# Designing a minibinder for a Vibrio phosphonate regulator

The target, the 2-aminoethylphosphonate uptake and metabolism regulator from Vibrio (possibly a single domain): MAKLQNRVPKTELVRARSILATKQASELLDLPPFSDVFHIERVRYLEDRPVVYVTNYIRPEMVPTLLENDLTQSLTDLYREQFGLVYCQTRYRVSTTSLLGEMAQALRATAGSPAMLVERLNYDQDGNLIDCDLEYWRHDALSIESLATLKR

The starting minibinder, 74 residues long: DEDEDVEVEIKVKVKAKDGRKAVVEIEVNFGNVVSEEEVEIVLDVVLAIAAEIVFHYPGVTIEIIIRMSLRKKK

Co-folded model of the target and the binder:
């Protein structure tokens, strides 16, 4: 295990909870008013440098016991192993945004700094929408290698 | 026999902010002998390229759609 420490990505859990869906989550997940969602926020690091802030909004009925797990591990693996869910379609929307507040601080960036926003909608084998993810990437962290290392 | 292959379709669309549509649609079909790892590599390349595009052309949005299906065995 020590042999992997030089290149090992680290995931830090900022918070995870059940909330009433935000306007953003409701629109992305096409939810009725006052729906509950799991809201997970994580920061991923490469060699002690924070590179991406990830916000996950997940339909609780798809993964009812999800929050009882170690959420620093792969959510995709958890979905498959515990709930039998496999992504069959993924839709990405890539744009730029500005880092604000807690996200800027967590990424060790000046507030207002530019970042890439990757919005992801994930669908299961039956075409049901499972979750949406918002990934806020530092500009200087985007490369084929960093994407591959973080096991997106 | 090749009936166990994963079929993958990747479509990429580029949209301009000002309402003018610059649509680039790239369809990639992996009809045979394609691993999930190979699909992830292609996705990583596409996302890295998308990053370069959106930072160099403010207001551009890129939409990427990936579909995966299993072919049935004979």
């Amino acid at each position: 295990m020590a042999k992997l420490q030089n290149r090992v990505p680290k995931t830090e859990l900022v918070r995870a909870r059940s909330i009433l869906a935000t306007k953003q989550a409701s629109e992305l997940l096409d939810l009725p008013p006052f729906s509950d969602v799991f809201h997970i926020e994580r920061v991923r690091y490469l060699e002690d440098r924070p590179v991406v802030y990830v916000t996950n909004y997940i339909r609780p009925e798809m993964v009812p016991t999800l929050l009882e797990n170690d959420l620093t591990q792969s959510l995709t693996d958890l979905y498959r192993e515990q709930f039998g869910l496999v992504y069959c379609q993924t839709r990405y929307r890539v744009s730029t945004t500005s880092l604000l507040g807690e996200m800027a601080q967590a990424l060790r960036a000046t507030a207002g700094s530019p970042a890439m926003l990757v919005e992801r909608l994930n669908y299961d084998q039956d075409g049901n929408l499972i979750d949406c993810d918002l990934e806020y990437w530092r500009h200087d962290a985007l490369s084929i290698e960093s994407l591959a290392t973080l096991k997106r | 026999d090749e009936d166990e292959d994963v079929e993958v379709e990747i479509k990429v669309k580029v949209k301009a902010k000002d309402g003018r549509k610059a649509v680039v649609e790239i369809e990639v079909n992996f009809g045979n002998v394609v691993s999930e790892e190979e699909v992830e590599i292609v996705l990583d390349v596409v996302l890295a390229i998308a990053a370069e595009i959106v930072f160099h052309y403010p207001g551009v949005t890129i939409e990427i759609i990936i579909r995966m299906s299993l072919r049935k065995k004979k």

The site includes a target strand from Cys88 to Thr96, a neighboring surface around Met116, His139 and Leu142, and a helix bearing Ile144 and Leu147. The binder's third strand pairs with the target strand through backbone hydrogen bonds, and its first helix lies alongside. All structures here are computed, as is every verdict on whether a mutation strengthens, weakens or maintains binding; nothing is measured.

## Candidate 1

What does p.Leu43Met do to the starting design?

Prediction: The effect is strongly negative. Binder Leu43, in the helix, rests against target Tyr92. With methionine, no reliable complex emerges. Both side chains are hydrophobic, so the unbranched, more flexible shape may be the problem.

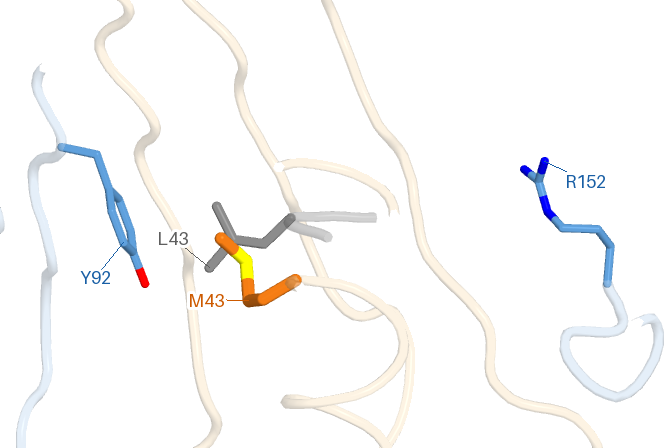
p.Leu43Met near target Tyr92 and Arg152, with the old side chain gray, the new one orange and target residues blue. The close-ups each come from a single predicted structure, whose polar contacts are dashed; the text goes by what most predictions agree on, which may be fewer bonds.

## Candidate 2

How does p.Val45Ala + p.Val54Asn fare?

Prediction: The effect is strongly negative. In the binder helix, Val45 only grazes target Ile144, whereas Val54 nestles among target Val94, Ser95, Thr96 and Met116. The mutant cannot be placed with confidence. Burying polar asparagine is the likelier cost, though neither mutation is tested alone.

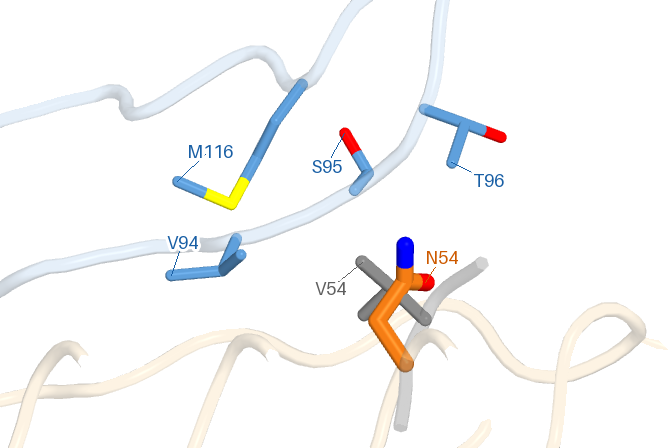
p.Val54Asn, overlaid on the earlier design's pose, with target Val94, Ser95, Thr96 and Met116.

## Candidate 3

What follows from p.Phe55Ala?

Prediction: A large negative effect follows. The ring of binder Phe55 reaches from the helix to target Thr96, Ala115, Met116 and His139. Alanine's methyl group probably cannot cover that surface, and the binding mode becomes uncertain.

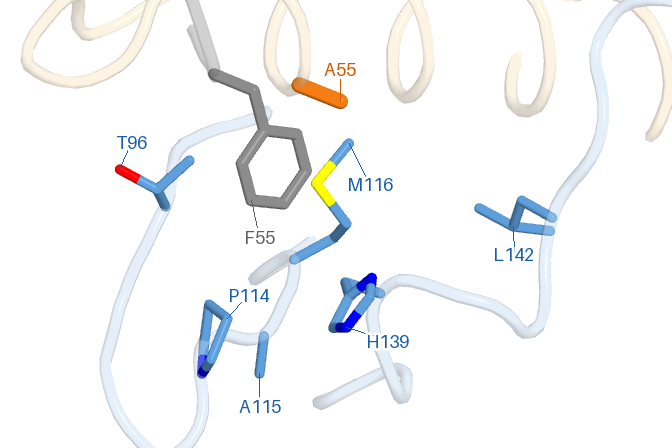
p.Phe55Ala beside target Thr96, Ala115, Met116 and His139.

## Candidate 4

What about p.Phe55Leu + p.Glu63Leu?

Prediction: The effect is negative. Leucine keeps binder position 55 hydrophobic but lacks a flat ring. Binder Glu63, on the strand, only brushes target Arg91 and Tyr92, though its charge may suit the nearby arginines. Without a dependable pose, either loss could be responsible.

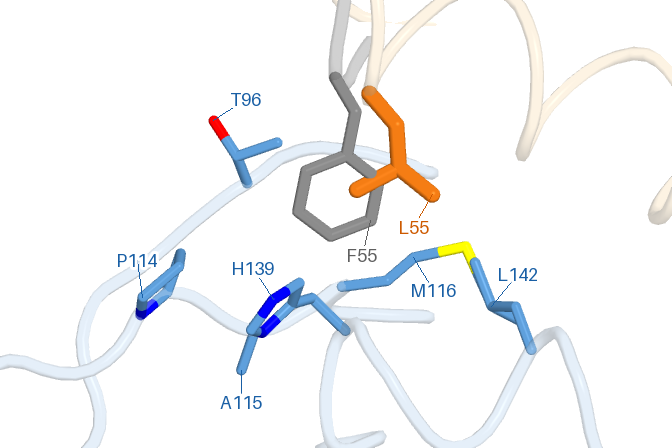
p.Phe55Leu beside target Thr96, Ala115, Met116 and His139.

## Candidate 5

How does p.Thr61Val + p.Ile64Asn compare with the running best?

Prediction: This pair has a strongly negative effect. On the binder strand, Thr61 lies against target Arg93, while Ile64 both packs against target Tyr92 and hydrogen-bonds to its backbone. No trustworthy complex forms. Asparagine is the stronger suspect, being polar and less inclined to form strands.

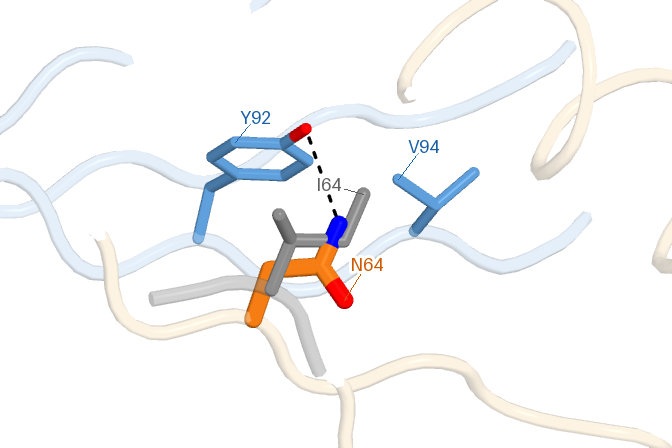
p.Ile64Asn with target Tyr92 and Val94.

## Candidate 6

What happens with p.Leu47Arg?

Prediction: The effect is strongly negative. Binder Leu47 is another helix residue pressed against target Tyr92. The arginine version has no settled position on the target, plausibly because a long, charged side chain fits poorly into hydrophobic packing.

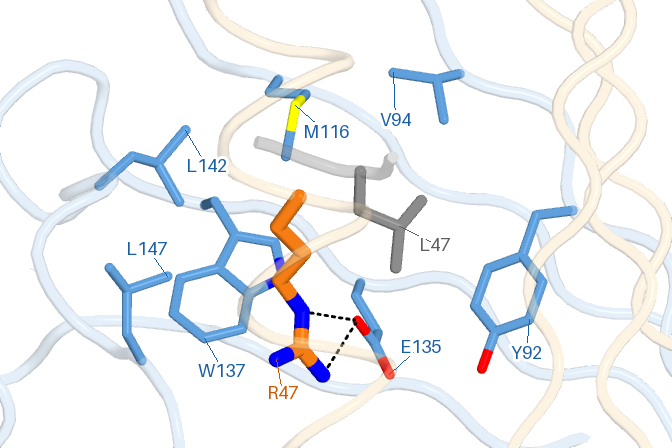
p.Leu47Arg amid target Tyr92, Val94, Leu142 and Leu147.

## Candidate 7

What is the result of p.Leu43Lys + p.Asp44Val?

Prediction: The result is negative. These binder helix neighbors originally touch target Tyr92 and Leu147, respectively, and their new contacts cannot be read reliably. Lysine may sit badly against the tyrosine, but losing aspartate could also contribute. The starting design remains the running best.

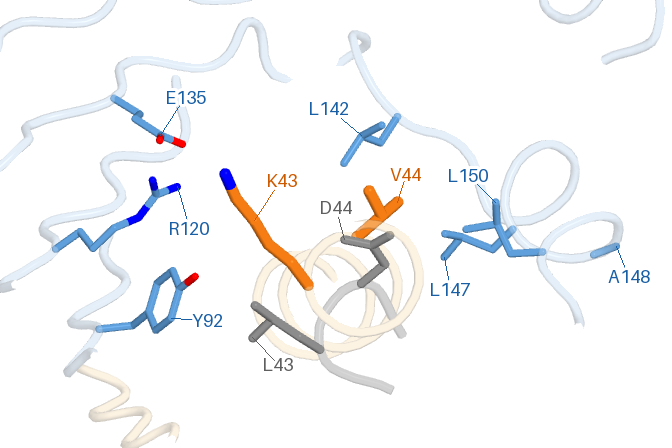
p.Leu43Lys + p.Asp44Val near target Tyr92, Leu147 and Ala148.

## Candidate 8

What does p.Met68Lys do?

Prediction: Its effect is positive, and it becomes the running best. Binder position 68, in the loop after the strand, makes a backbone hydrogen bond to target Cys88 with either side chain. The contacts therefore do not explain the gain.

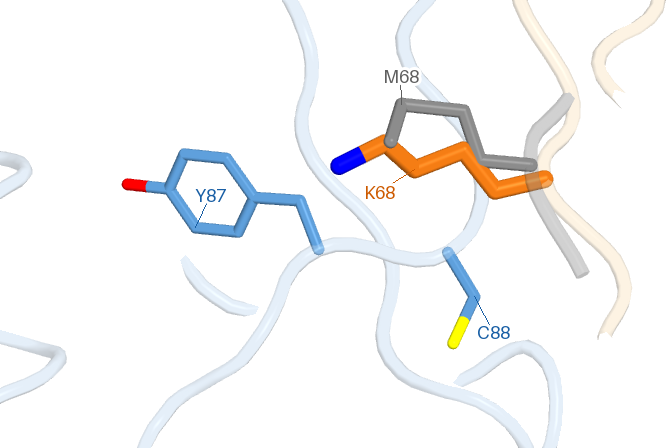
p.Met68Lys next to target Tyr87 and Cys88.

## Candidate 9

How does p.Asp44Leu + p.Ile66Glu affect the running best?

Prediction: The effect is neutral, so neither mutation is kept. Binder Leu44 retains the contact with target Leu147 and adds Ala148. On the strand, Glu66 keeps the backbone bond to target Thr90 but hydrogen-bonds to Tyr92 where isoleucine packed against it. The helix also gains some contacts and loses others, including that of binder Leu47 with target Tyr92. These changes may offset one another.

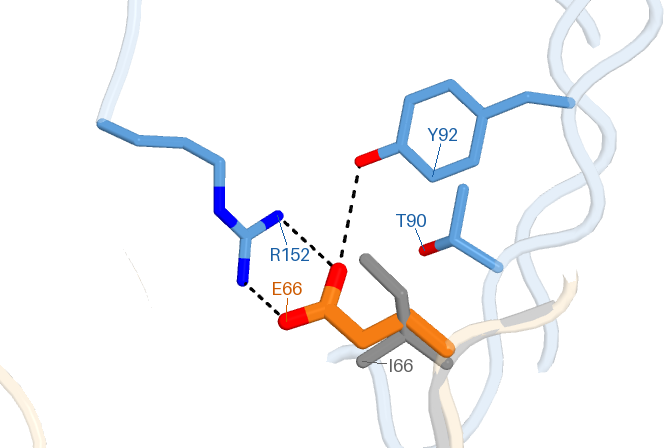
p.Ile66Glu with target Thr90, Tyr92 and Arg152.

## Candidate 10

What comes of p.Arg67Asn?

Prediction: A positive effect makes this the running best. Binder Arg67, at the strand's end, packs against and hydrogen-bonds to target Gln89, but lies close to positively charged target Arg91. Asparagine keeps the hydrogen bond and probably relieves repulsion. Elsewhere, binder Asp44 gains a salt bridge to target Lys151, and binder Phe55 touches target Thr96.

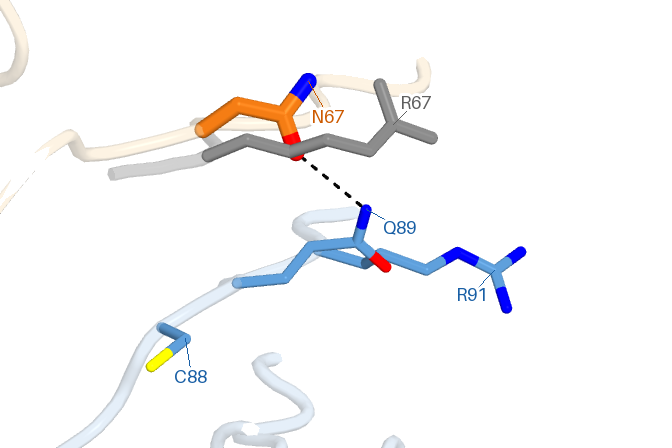
p.Arg67Asn near target Cys88, Gln89 and Arg91.

## Candidate 11

And p.Asn67His, at the same position?

Prediction: The effect is neutral, and asparagine stays. Histidine only skims target Gln89 instead of hydrogen-bonding to it, and binder Asp44 loses its bridge to target Lys151. Since histidine is mostly uncharged, avoiding positive charge here may matter more than either contact.

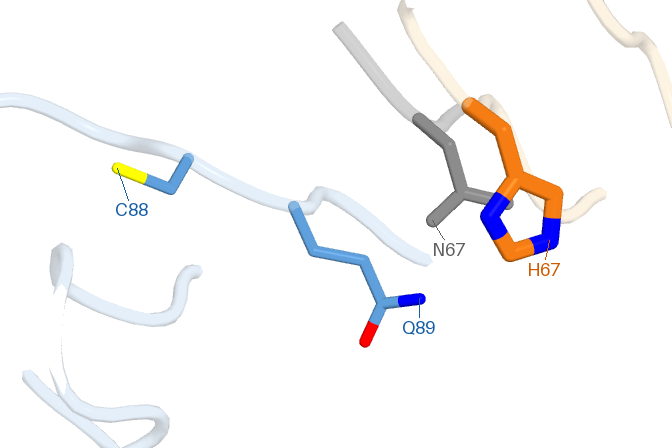
p.Asn67His beside target Cys88 and Gln89.

## Candidate 12

How does p.Ala48Glu fare?

Prediction: Its effect is negligible, so it is not adopted. Ala48, in the binder helix, touches target Ile144. Glutamate keeps that contact and adds Ser143, but approaches the like charge of target Glu145. Binder Asp44 switches from target Lys151 to Arg152, and Val54 and Phe55 lose some packing. Gains and costs seem to cancel.

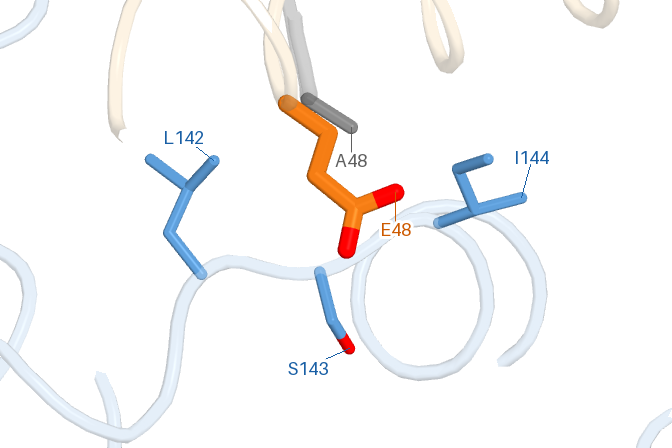
p.Ala48Glu with target Leu142, Ser143 and Ile144.

## Candidate 13

What does p.Ala48Arg do?

Prediction: The effect is strongly negative. Arginine gives up alanine's contact with target Ile144 and merely grazes Ser146, Leu147 and Leu150. Binder Asp44 loses target Leu147 and Lys151, and binder Leu47 loses target Tyr92. Arginine's length or positive charge may unsettle this stretch of helix in a way glutamate does not.

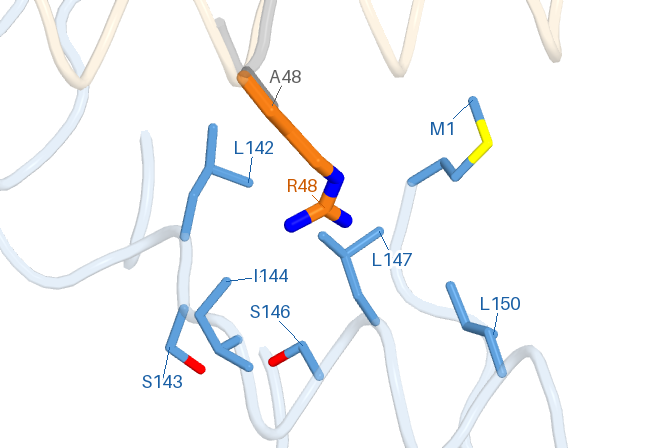
p.Ala48Arg near target Ile144, Ser146, Leu147 and Leu150.

## Candidate 14

What is the effect of p.Thr61Val + p.Ile65Val?

Prediction: It is neutral, and the running best stands. Both valines suit a strand and preserve the old packing, binder position 61 against target Arg93 and position 65 against Gln89 and Arg91. Binder Ile62 gains packing on target Val94, while Asp44 loses its salt bridge. This tolerance of Val61 adds to the suspicion of Asn64 in candidate 5.

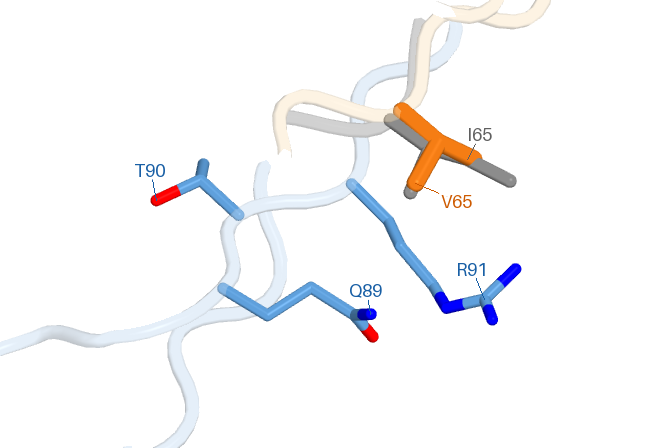
p.Ile65Val over target Gln89, Thr90 and Arg91.

## Candidate 15

How does p.Ile62Val + p.Ile65Val compare?

Prediction: The effect is positive, and both mutations enter the running best. Binder Val62 keeps the backbone bond to target Val94, and Val65 still lies against Gln89 and Arg91. Binder Phe55 loses target Thr96. The contacts offer no clear reason for the gain. Candidate 14 hints that Val62 matters, but it is never tested alone.

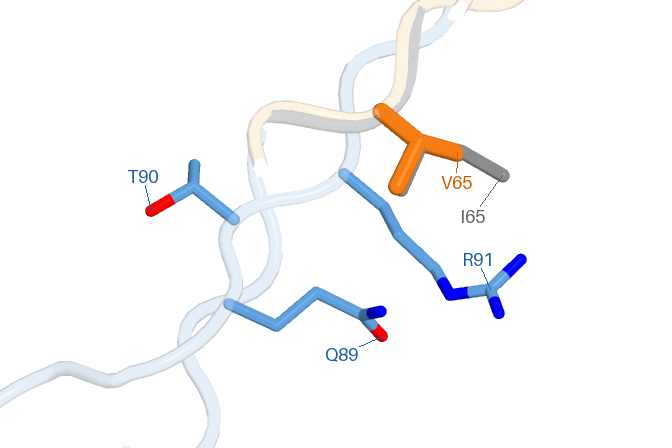
p.Ile65Val alongside target Gln89, Thr90 and Arg91.

## Candidate 16

What happens with p.Asp44Gln?

Prediction: A negative effect results. Binder Asp44 rests on target Leu147, whereas glutamine finds no lasting partner. Lost packing may be the cause. Charge alone is a weaker explanation, since uncharged Leu44 keeps that contact and is tolerated as part of candidate 9.

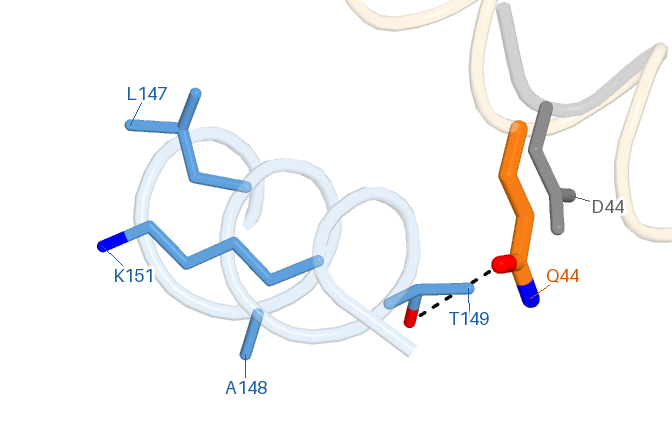
p.Asp44Gln near target Leu147, Ala148 and Lys151.

## Candidate 17

What does p.Leu43Ile + p.Thr61Val bring?

Prediction: The pair has a positive effect and becomes the running best. Binder Ile43 packs against target Tyr92, and Val61 against target Arg93, just as their predecessors do. Isoleucine's branching may fit the ring better, or valine may steady the strand, but the contacts cannot assign the credit.

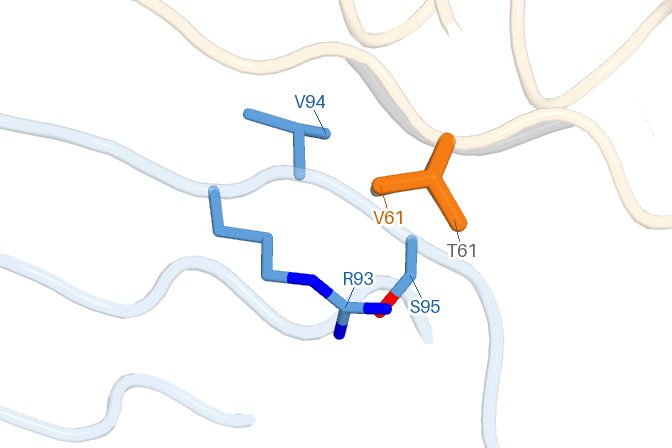
p.Thr61Val beside target Arg93, Val94 and Ser95.

## Candidate 18

How does p.Leu47His fare?

Prediction: The effect is strongly negative. Binder Leu47 now spans target Tyr92 and Leu147. Histidine keeps only the tyrosine, and binder Ile43 loses its own hold on that ring. Extra packing by binder Phe55 does not compensate. As with arginine, a polar side chain seems ill suited here.

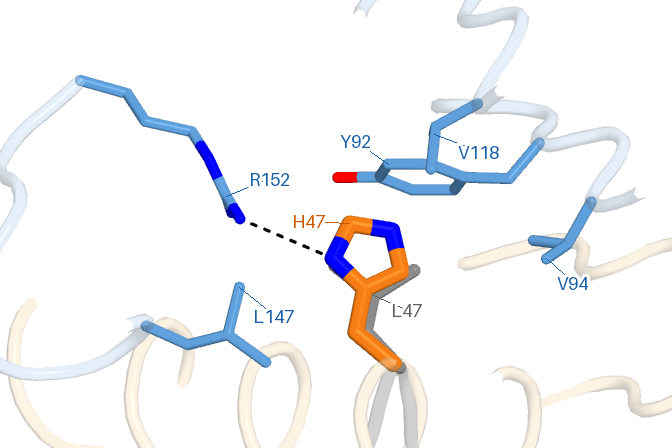
p.Leu47His among target Tyr92, Val94, Val118 and Leu147.

## Candidate 19

What follows from p.Phe55His?

Prediction: The effect is neutral, and phenylalanine stays. Binder Phe55 touches target Met116 and His139, while histidine retains Met116 alone. Set against the alanine and leucine candidates, this suggests that a flat ring matters more than hydrophobicity, although those are made on the starting design and leucine comes with a second mutation.

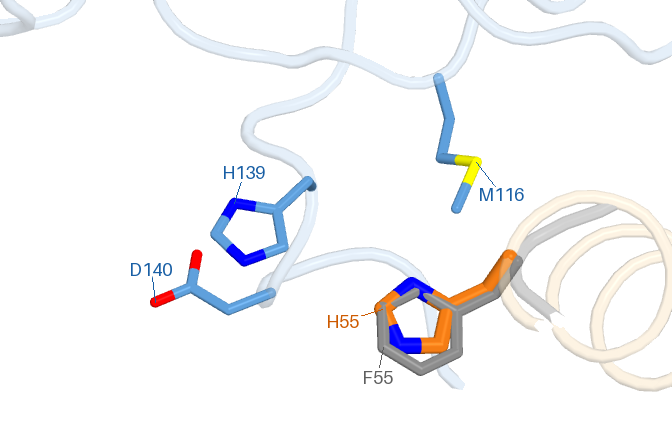
p.Phe55His near target Met116, His139 and Asp140.

## The overall best

Candidate 17 is the best design, carrying p.Leu43Ile + p.Thr61Val + p.Ile62Val + p.Ile65Val + p.Arg67Asn + p.Met68Lys. The predicted effect relative to the start is strongly positive, and the interface is modelled with confidence. It includes a salt bridge from binder Glu63 to target Arg93.

Its sequence: DEDEDVEVEIKVKVKAKDGRKAVVEIEVNFGNVVSEEEVEIVIDVVLAIAAEIVFHYPGVVVEIVINKSLRKKK

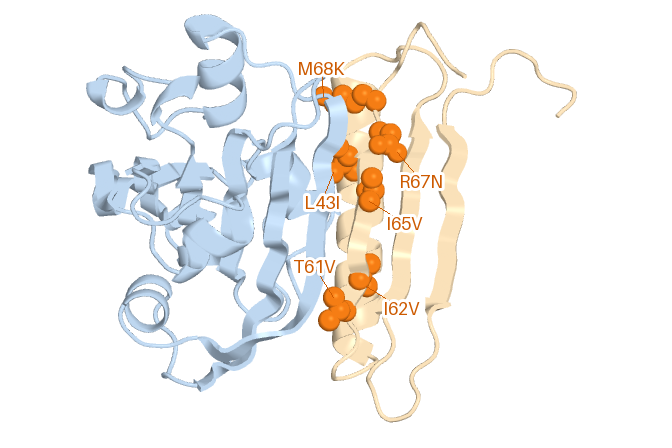
The final complex, with the target pale blue, the binder pale orange and side chains that differ from the start as orange spheres.

## What this target wants

The predictions favor a binder strand whose positions 62, 64 and 66 pair with the backbone of target Val94, Tyr92 and Thr90. Valine suits binder positions 61, 62 and 65, and isoleucine suits 64. Position 67 does better with an uncharged polar residue than with arginine, probably because target Arg91 is close. Lysine is favored over methionine at 68, for unclear reasons.

On the binder helix, they favor branched hydrophobic side chains at 43 and 47 against target Tyr92, valine at 54 against Val94 and Met116, and an aromatic ring at 55 against Met116. Position 44 appears to need contact with target Leu147, and alanine at 48 suffices for Ile144.

The predictions disfavor methionine at binder position 43, glutamine at 44, arginine or histidine at 47, arginine at 48 and alanine at 55. Lysine at 43 and asparagine at 54 or 64 also look best avoided, although that evidence comes only from paired mutations.